The target is primosomal replication protein N from Sphaerotilaceae, a member of a protein family that helps bacteria restart stalled DNA replication. The site of interest spans several strands and their neighbouring loops, where hydrophobic side chains lie beside a run of positively charged ones.

Target sequence: MNRVLLTAQLLERAVMRYTPAGLPALDVRLAHASQVEHAGQARQVSMEIHATAIGDVALELGRLAVGTTAEFTGFLGKQRHGKGVMLHISAFVSSPQSPELN

The starting design is a helical minibinder of 85 residues: SNFMRFMASFAKLLDAVEDGKSLDEQRKIAEDYAKKSKAPIAKAVMQLAYKVAEKNIRAGKKPEEVSDLLFDIEESFYLLLKAED

Predicted complex (target, then binder):
């Protein structure tokens, strides 16, 4: 199984591009930050991840304001150019800003 | 799912292209997928991807250039591949 659910803030959006078949595609950069309690201690988790969306999801993502937090659903796949991974966004929902752990 | 199996095999083909593996190794990846797949569109796209890779490698294109063409194929068929799943 390769399914990711990630709450993240939209940091950057590239210019909308189009596949050779004419499908809209959009590359973005996302930021995740949360606090995890581990063995009675708070631990900050932060990361940035590259992601892409294709089709109607790309159009919807293009209308999301930079700085907005959303819940992204997708899968991890091979990135273009290099050996890393990229999140392939299947869907997202805008949500209230993720609560910071108190 | 059939879509995720396609994506995993397609990634292996991309890796083989990027790493400069022989055309025989690349063809085996595509054929192994095609033998097992029950998804006709995914099968056709995998076979097309190998044909595109073969043509461009024989034409002397660099591995990264060939890999980009394969990514373009994957993205162009993305919605059809998902819908077939």
């Amino acid at each position: 199984m390769n399914r990711v659910l990630l709450t993240a803030q939209l940091l950057e959006r590239a210019v909308m591009r189009y596949t050779p078949a004419g499908l809209p595609a959009l590359d973005v950069r996302l930021a995740h930050a949360s606090q995890v309690e581990h063995a009675g201690q708070a631990r900050q988790v932060s990361m940035e991840i590259h992601a892409t969306a294709i089709g109607d999801v790309a159009l919807e993502l293009g209308r999301l304001a930079v700085g907005t937090t959303a819940e992204f659903t997708g899968f991890l796949g091979k990135q273009r150019h290099g050996k890393g991974v990229m999140l392939h966004i299947s869907a997202f929902v805008s949500s209230p800003q993720s609560p910071e752990l108190n | 799912s059939n879509f995720m199996r396609f994506m995993a095999s397609f990634a292996k083909l991309l890796d083989a292209v990027e790493d400069g593996k022989s055309l025989d190794e690349q063809r085996k990846i595509a054929e192994d997928y095609a033998k097992k797949s029950k998804a006709p569109i995914a099968k056709a796209v995998m076979q097309l991807a190998y044909k595109v890779a073969e043509k461009n490698i024989r034409a002397g294109k660099k591995p990264e250039e060939v890999s980009d063409l394969l990514f373009d194929i994957e993205e162009s068929f993305y919605l059809l591949l998902k819908a077939e799943d």

Every structure and every effect on binding described here is computed, not measured.

The binder initially meets the target with helices 1 and 4. Helix 1 lays Phe3, Met4 and Met7 against target Phe75 and pairs acidic residues with target Lys78 and Lys83. Helix 4 gathers more acids around target Arg80 and covers target Ile54 and Leu23. Each mutant is built on the best design so far, the incumbent, and compared with it.

Changing Tyr78 to Phe and Lys82 to Ile in the binder's helix 4 is expected to raise affinity. The tyrosine rests only on target Ile54, whereas the phenylalanine also reaches target Phe75 and His88. Shedding the hydroxyl plausibly lets the ring settle into this largely nonpolar patch. Binder position 82 merely gives up a faint touch on target Ser90, though its contribution cannot be separated out. Both substitutions carry forward.

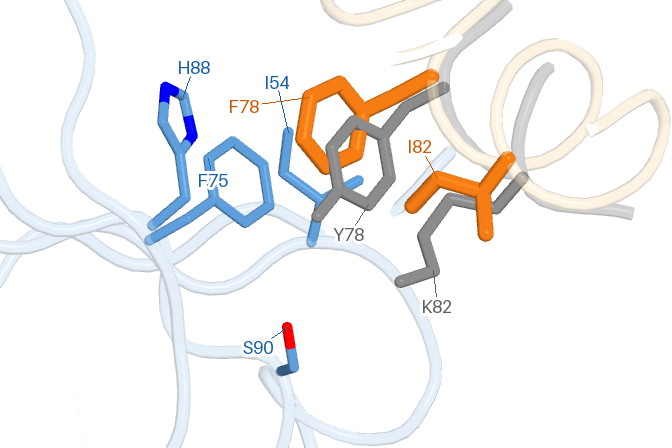
Tyr78 to Phe and Lys82 to Ile, with old side chains gray, new ones orange, and target Ile54, Phe75, His88 and Ser90 blue. Throughout, dashed lines are the polar contacts of just the one model drawn; the description keeps to bonds found in a majority of the models.

Modelling places Asp68 to Glu, in helix 4, below the incumbent. The longer acid keeps the salt bridge to target Arg80 and the hydrogen bond to target His81, and even adds packing against both. These contacts do not explain the loss.

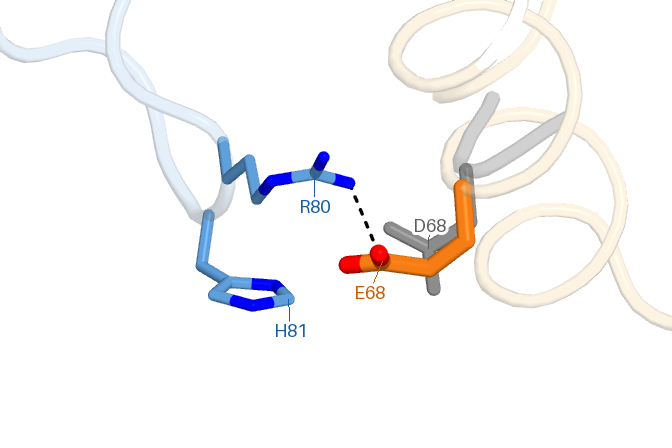
Asp68 to Glu beside target Arg80 and His81.

The predicted outcome for Phe3 to Tyr, in helix 1, is a large loss. The ring no longer holds onto target Phe75, and neighbouring binder Met4 comes away from target Asn2 and Phe75. A hydroxyl may be hard to accommodate in this greasy cluster, and new hydrogen bonds elsewhere, to target His81, do not compensate.

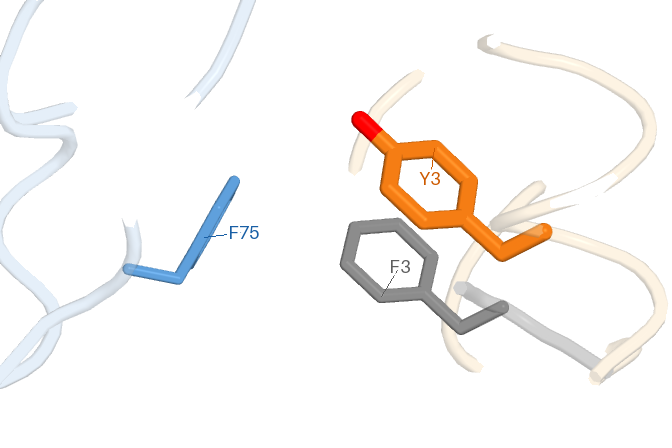
Phe3 to Tyr beside target Phe75.

With Glu18 to Gln, Glu64 to Asp, Asp72 to Asn and Glu75 to Asp together, binding is predicted to be strongly disfavoured. In the incumbent, binder Glu18 pairs with target Lys78, Asp72 with target Arg80, and Glu75 with target Arg17 and Arg80, while Glu64 grazes target His81. The mutant cannot be placed reliably on the target. Neutralising or shortening so many acids probably undoes the charge pairing.

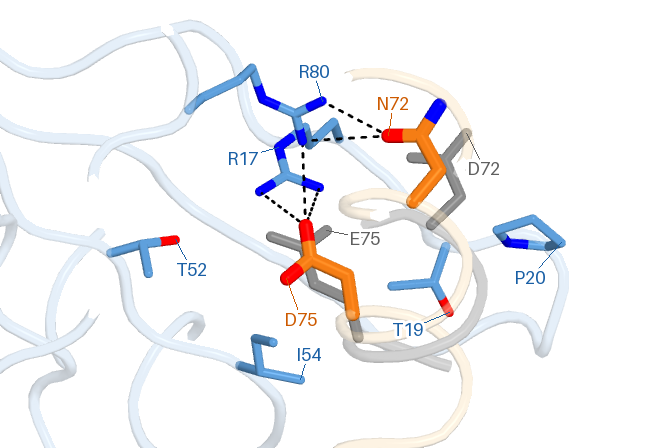
Glu75 to Asp and Asp72 to Asn near target Arg17, Pro20, Ile54 and Arg80.

Glu75 to Trp alone in the binder is expected to lower affinity sharply. This helix 4 glutamate bridges target Arg17 and Arg80 while leaning on target Ile54. A bulky, neutral indole cannot form those salt bridges, which is a likely reason that no convincing complex emerges.

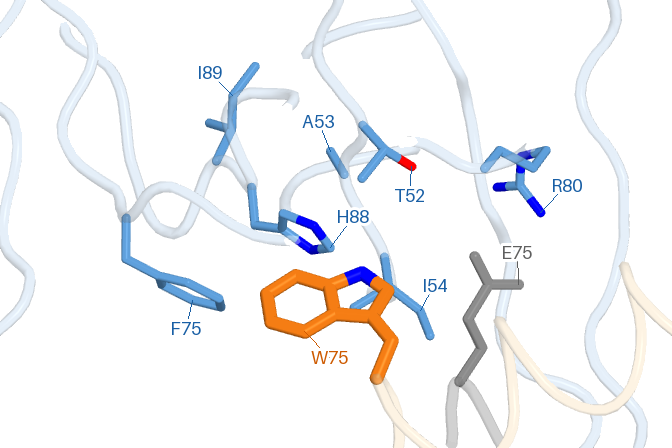
Glu75 to Trp among target Ile54, Phe75, Arg80 and His88.

The calculation puts Phe71 to Asp with Glu75 to Arg far below the incumbent, and leaves the binding mode uncertain. The first substitution removes a helix 4 ring that lies along target Lys78, Gln79 and Arg80. The second puts a positive charge where an acid faces the target's arginines, presumably turning attraction into repulsion.

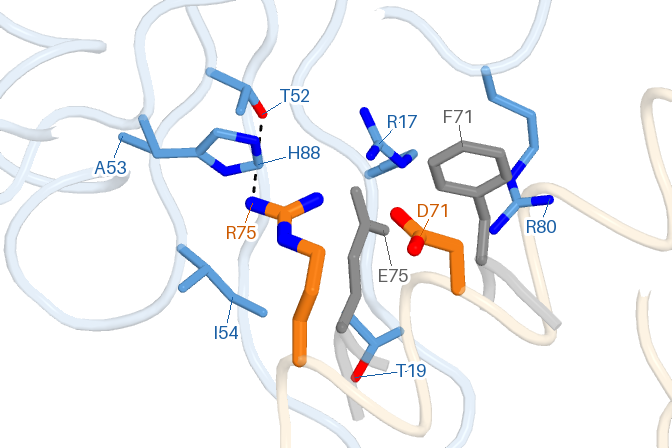
Glu75 to Arg and Phe71 to Asp near target Arg17, Ile54 and Arg80.

For Met7 to Ser with Glu75 to Trp, the computed result is a heavy loss. Binder Met7 rests on target His88 in the incumbent, but the mutant has no trustworthy placement to compare. The tryptophan is very damaging by itself, so this says little about the serine.

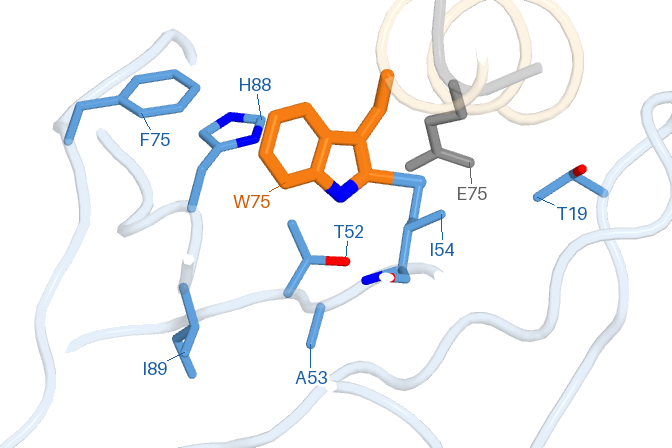
Glu75 to Trp near target Thr19, Ile54, Phe75 and His88.

Under Asp15 to Thr, in helix 1, predicted binding is essentially unaffected. The aspartate forms salt bridges with target Lys78 and Lys83, which threonine only brushes. Binder Glu18 and Asp19 also pair with those lysines and may make this acid dispensable. The incumbent stays, with its aspartate.

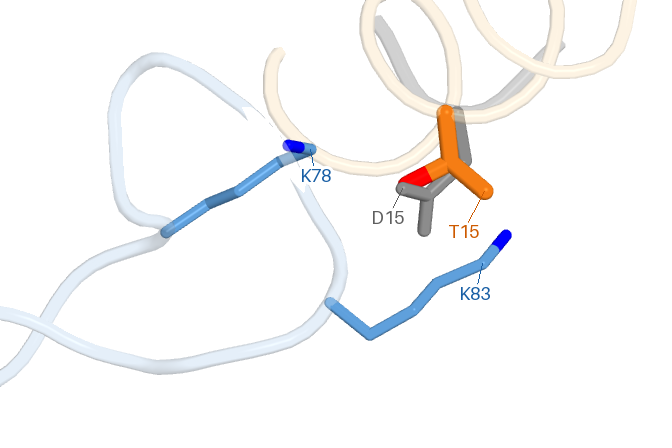
Asp15 to Thr beside target Lys78 and Lys83.

Asp72 to Thr with Glu75 to Asp is expected to weaken binding greatly. Both original acids pair with target Arg80, and the altered binder finds no dependable position. Aspartate retains the charge at binder position 75 but is one carbon shorter, so reach may matter, although the charge lost at position 72 could also be responsible.

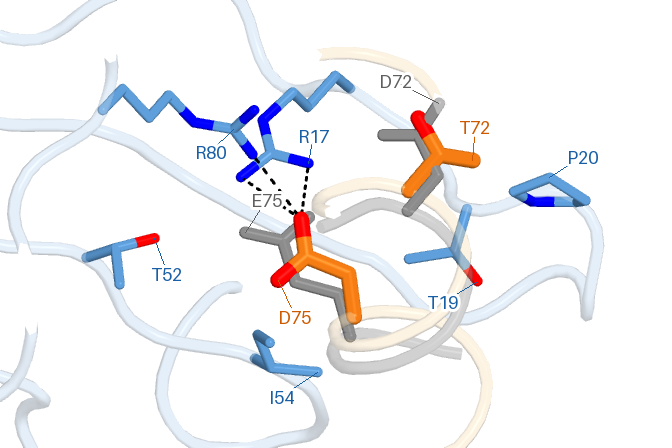
Glu75 to Asp and Asp72 to Thr near target Arg17, Pro20 and Arg80.

The combination of Asp19 to Tyr, Glu64 to Tyr, Asp68 to Gln and Glu75 to Tyr ranks far beneath the incumbent in the prediction. It removes acids that pair with target Lys83, Arg80 and Arg17, and the resulting complex is too uncertain to read. Stripping so much negative charge from opposite a basic surface is the likely cause.

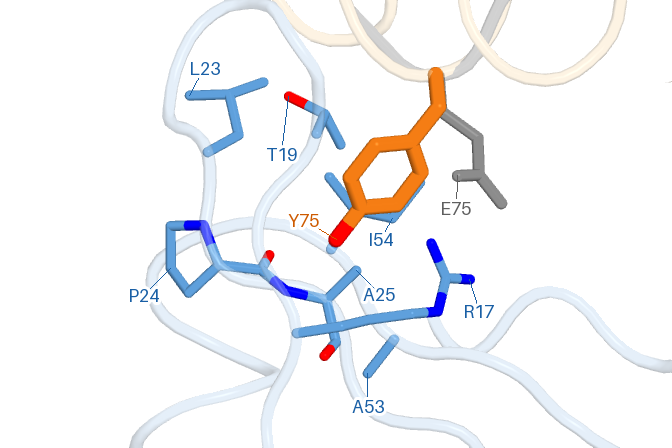
Glu75 to Tyr, with the mutant laid onto the incumbent's pose, near target Arg17, Thr19, Leu23 and Ile54.

The modelled outcome for Met7 to Leu with Leu79 to Gly is a large loss. Binder residue 7 shifts from target His88 to target Phe75, while glycine abandons the contact that Leu79 makes with target Leu23. Glycine also tends to destabilise helices, making it the stronger suspect, but binder Met4 loses its hold on target Phe75 too.

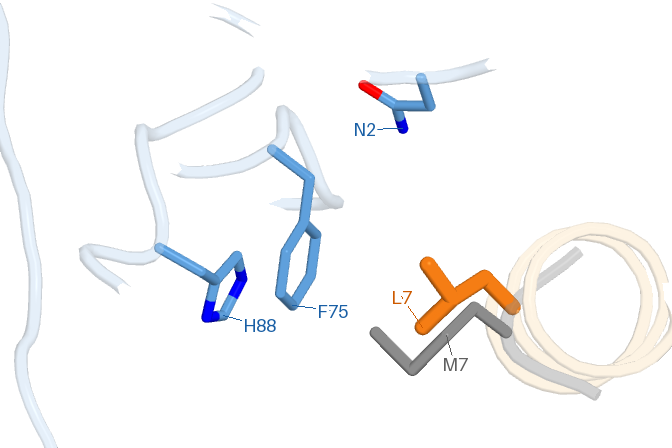
Met7 to Leu near target Asn2, Phe75 and His88.

With Leu14 to Phe, in helix 1, the interaction is predicted to be much less favourable. Either side chain lies against target Lys78, but with the ring present, that lysine loses its salt bridge to binder Glu18 and its packing against binder Asp15. The extra bulk seems to disturb the arrangement around it.

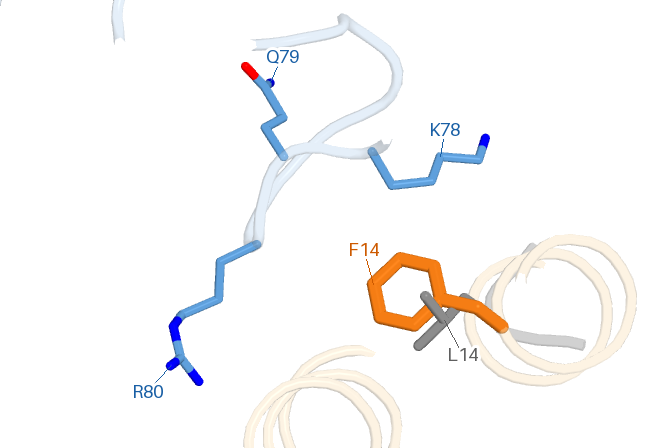
Leu14 to Phe beside target Lys78, Gln79 and Arg80.

Together, Ala11 to Ser, Lys36 to Asn, Val52 to Ile and Phe78 to Tyr are expected to lower affinity. The restored tyrosine keeps target Ile54 but loses target Phe75 and His88, consistent with the hydroxyl being unwelcome. Serine loosens the alanine's contact with target Lys78. Binder positions 36 and 52, in helices 2 and 3, make no lasting contact before or after.

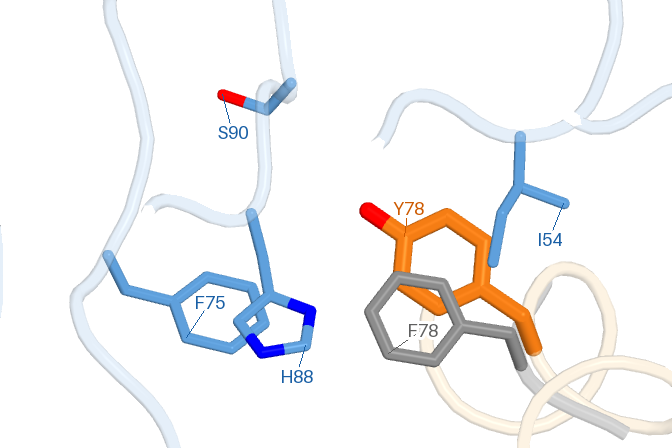
Phe78 to Tyr among target Ile54, Phe75, His88 and Ser90.

Modelling places Glu74 to Met, in helix 4, above the incumbent. The glutamate has no stable partner on the target, and methionine just grazes target His88. Elsewhere, binder Asp68 gains a backbone hydrogen bond to target Arg80, while binder Phe71 slips off target Lys78 and Gln79. The contacts are mixed, but replacing an unpaired charge at the interface's edge may make that surface easier to bury. Met74 carries forward.

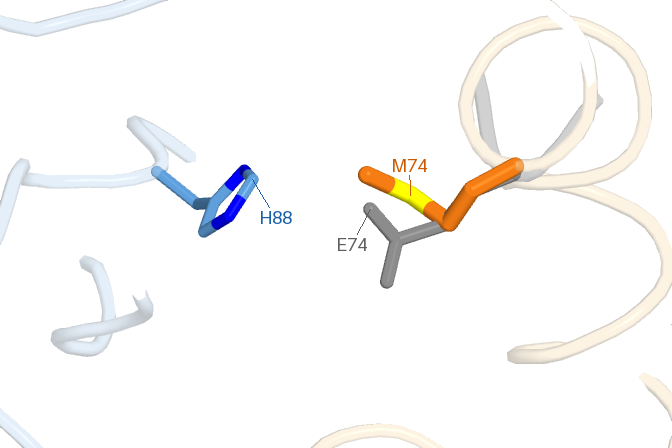
Glu74 to Met beside target His88.

For Met4 to Ser with Ala11 to Ile, both in helix 1, the predicted result is a steep loss. Serine gives up the methionine's packing on target Asn2 and Phe75. Isoleucine still touches target Lys78, but binder Asp15 loses that lysine. Lost hydrophobic cover, crowding near the lysine, or both could be to blame.

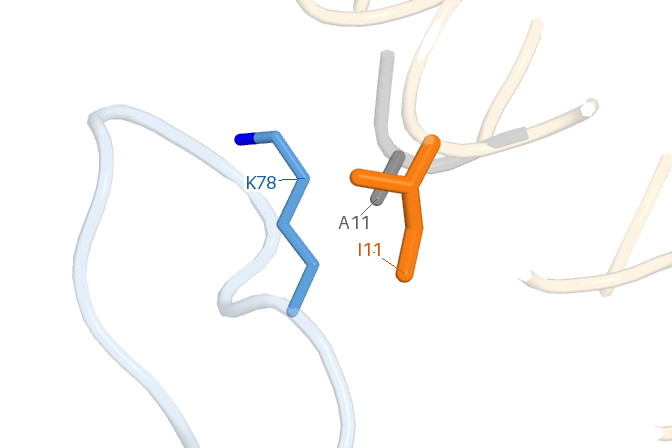
Ala11 to Ile beside target Lys78.

Under Phe3 to Leu, Asp68 to Glu, Phe71 to Trp and Phe78 to Tyr, binding is predicted to be disfavoured. Leucine still meets target Phe75, and tryptophan spreads from target Arg80 onto Lys78 and Gln79. However, glutamate lacks the backbone hydrogen bond to target Arg80, and tyrosine loses target His88. Since Glu68 is already unfavourable alone, the larger ring at binder position 71 need not be at fault.

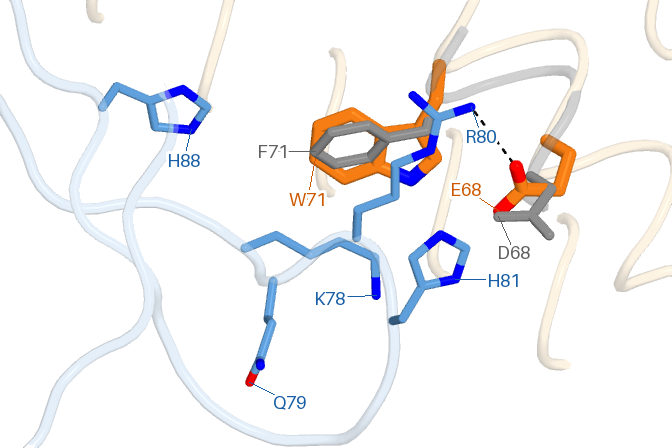
Phe71 to Trp and Asp68 to Glu near target Lys78, Gln79, Arg80 and His81.

Combining Leu14 to Val, Ala49 to Leu, Lys51 to Glu and Phe71 to Tyr is expected to raise affinity. Tyrosine keeps the ring against target Arg80 and adds a hydrogen bond to the backbone of target Lys78, a residue that the smaller valine still touches. Binder Glu18 and Glu64 gain hydrogen bonds with target His81, while target Arg80 loses its salt bridge to binder Asp72 and its backbone hydrogen bond with binder Asp68. Positions 49 and 51, in helix 3, do not engage the target. The tyrosine's new bond is an appealing explanation, but it is not isolated. All four substitutions carry forward.

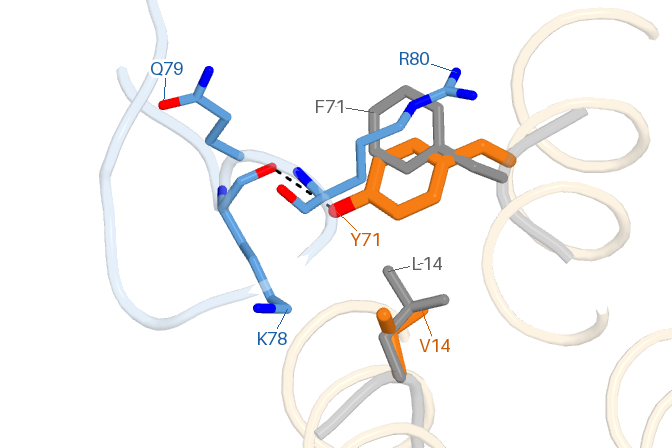
Phe71 to Tyr and Leu14 to Val beside target Lys78, Gln79 and Arg80.

The calculation sets Ser76 to Phe with Phe78 to Gly far below the incumbent, with no reliable bound arrangement. The small serine hydrogen bonds to the backbone of target Ala21, which a phenylalanine side chain cannot do. Glycine removes the ring covering target Ile54, Phe75 and His88. Either change could plausibly unseat helix 4.

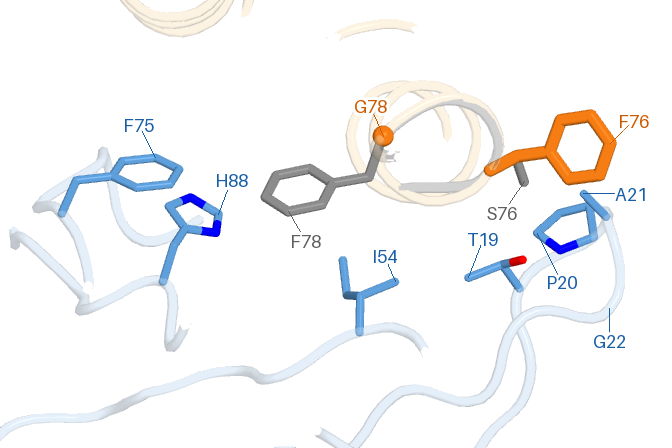
Ser76 to Phe and Phe78 to Gly, with the mutant laid onto the incumbent's pose, near target Ala21, Ile54, Phe75 and His88.

The computed outcome for Phe3 to Leu with Gln26 to Leu is a loss. Binder residue 3 still touches target Phe75, and residue 26, in helix 2, has no lasting contact in either form. Hydrogen bonds from binder Glu18 and Glu64 to target His81 disappear as other polar contacts form with target Gln79 and Arg80. An aromatic partner may suit target Phe75 better, though the contacts do not settle it.

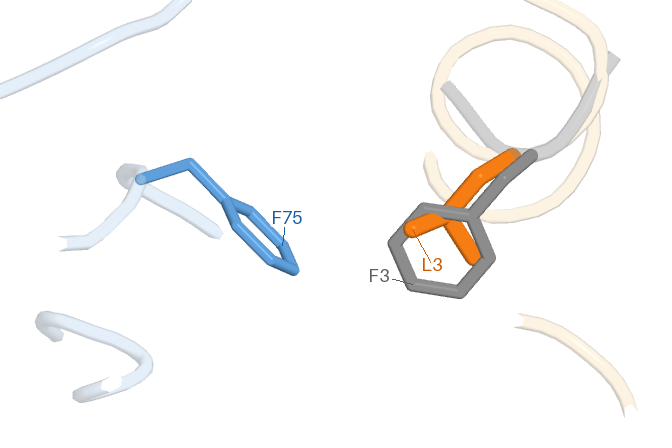
Phe3 to Leu beside target Phe75.

The best design overall therefore carries Leu14 to Val, Ala49 to Leu, Lys51 to Glu, Phe71 to Tyr, Glu74 to Met, Tyr78 to Phe and Lys82 to Ile. It is predicted to bind far better than the start, and its interface is modelled with confidence.

Final sequence: SNFMRFMASFAKLVDAVEDGKSLDEQRKIAEDYAKKSKAPIAKAVMQLLYEVAEKNIRAGKKPEEVSDLLYDIMESFFLLLIAED

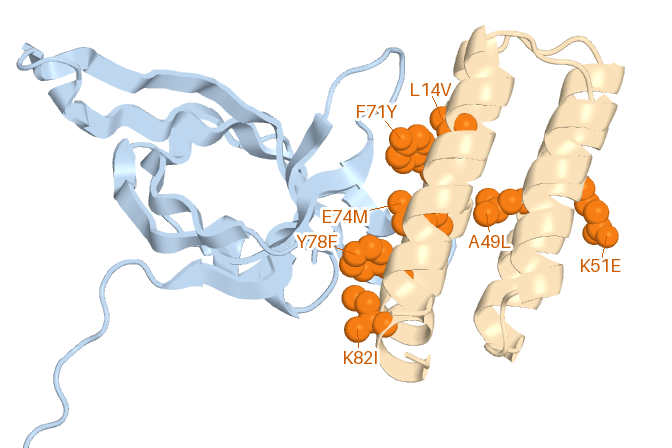
The final complex, with the target pale blue, the binder pale orange, and side chains that differ from the start as orange spheres.

Against this target, the predictions favour acids facing the basic residues and hydrophobic side chains covering the nonpolar patch. On binder helix 4, that means Glu75 reaching target Arg17 and Arg80, and Asp68 in preference to glutamate beside target Arg80 and His81. Methionine is preferred to glutamate at binder position 74. With less certainty, because they are tested only in combinations, the predictions also support Phe78 over target Ile54, Phe75 and His88, Leu79 on target Leu23, and Tyr71 and Ser76 hydrogen bonding to the target's backbone.

On binder helix 1, they favour nonpolar Phe3 and Met4 against target Phe75, and modestly sized side chains at positions 11 and 14 beside target Lys78. Binder Glu18 and Asp19 pair with the target's lysines, while Asp15 can give way to threonine. The things to avoid are a hydroxyl on the ring at position 3 and probably at 78, a bulky ring at 14, glycine in place of the hydrophobic contacts on helix 4, and above all the replacement of Glu75, since every mutant lacking it is predicted to bind far worse.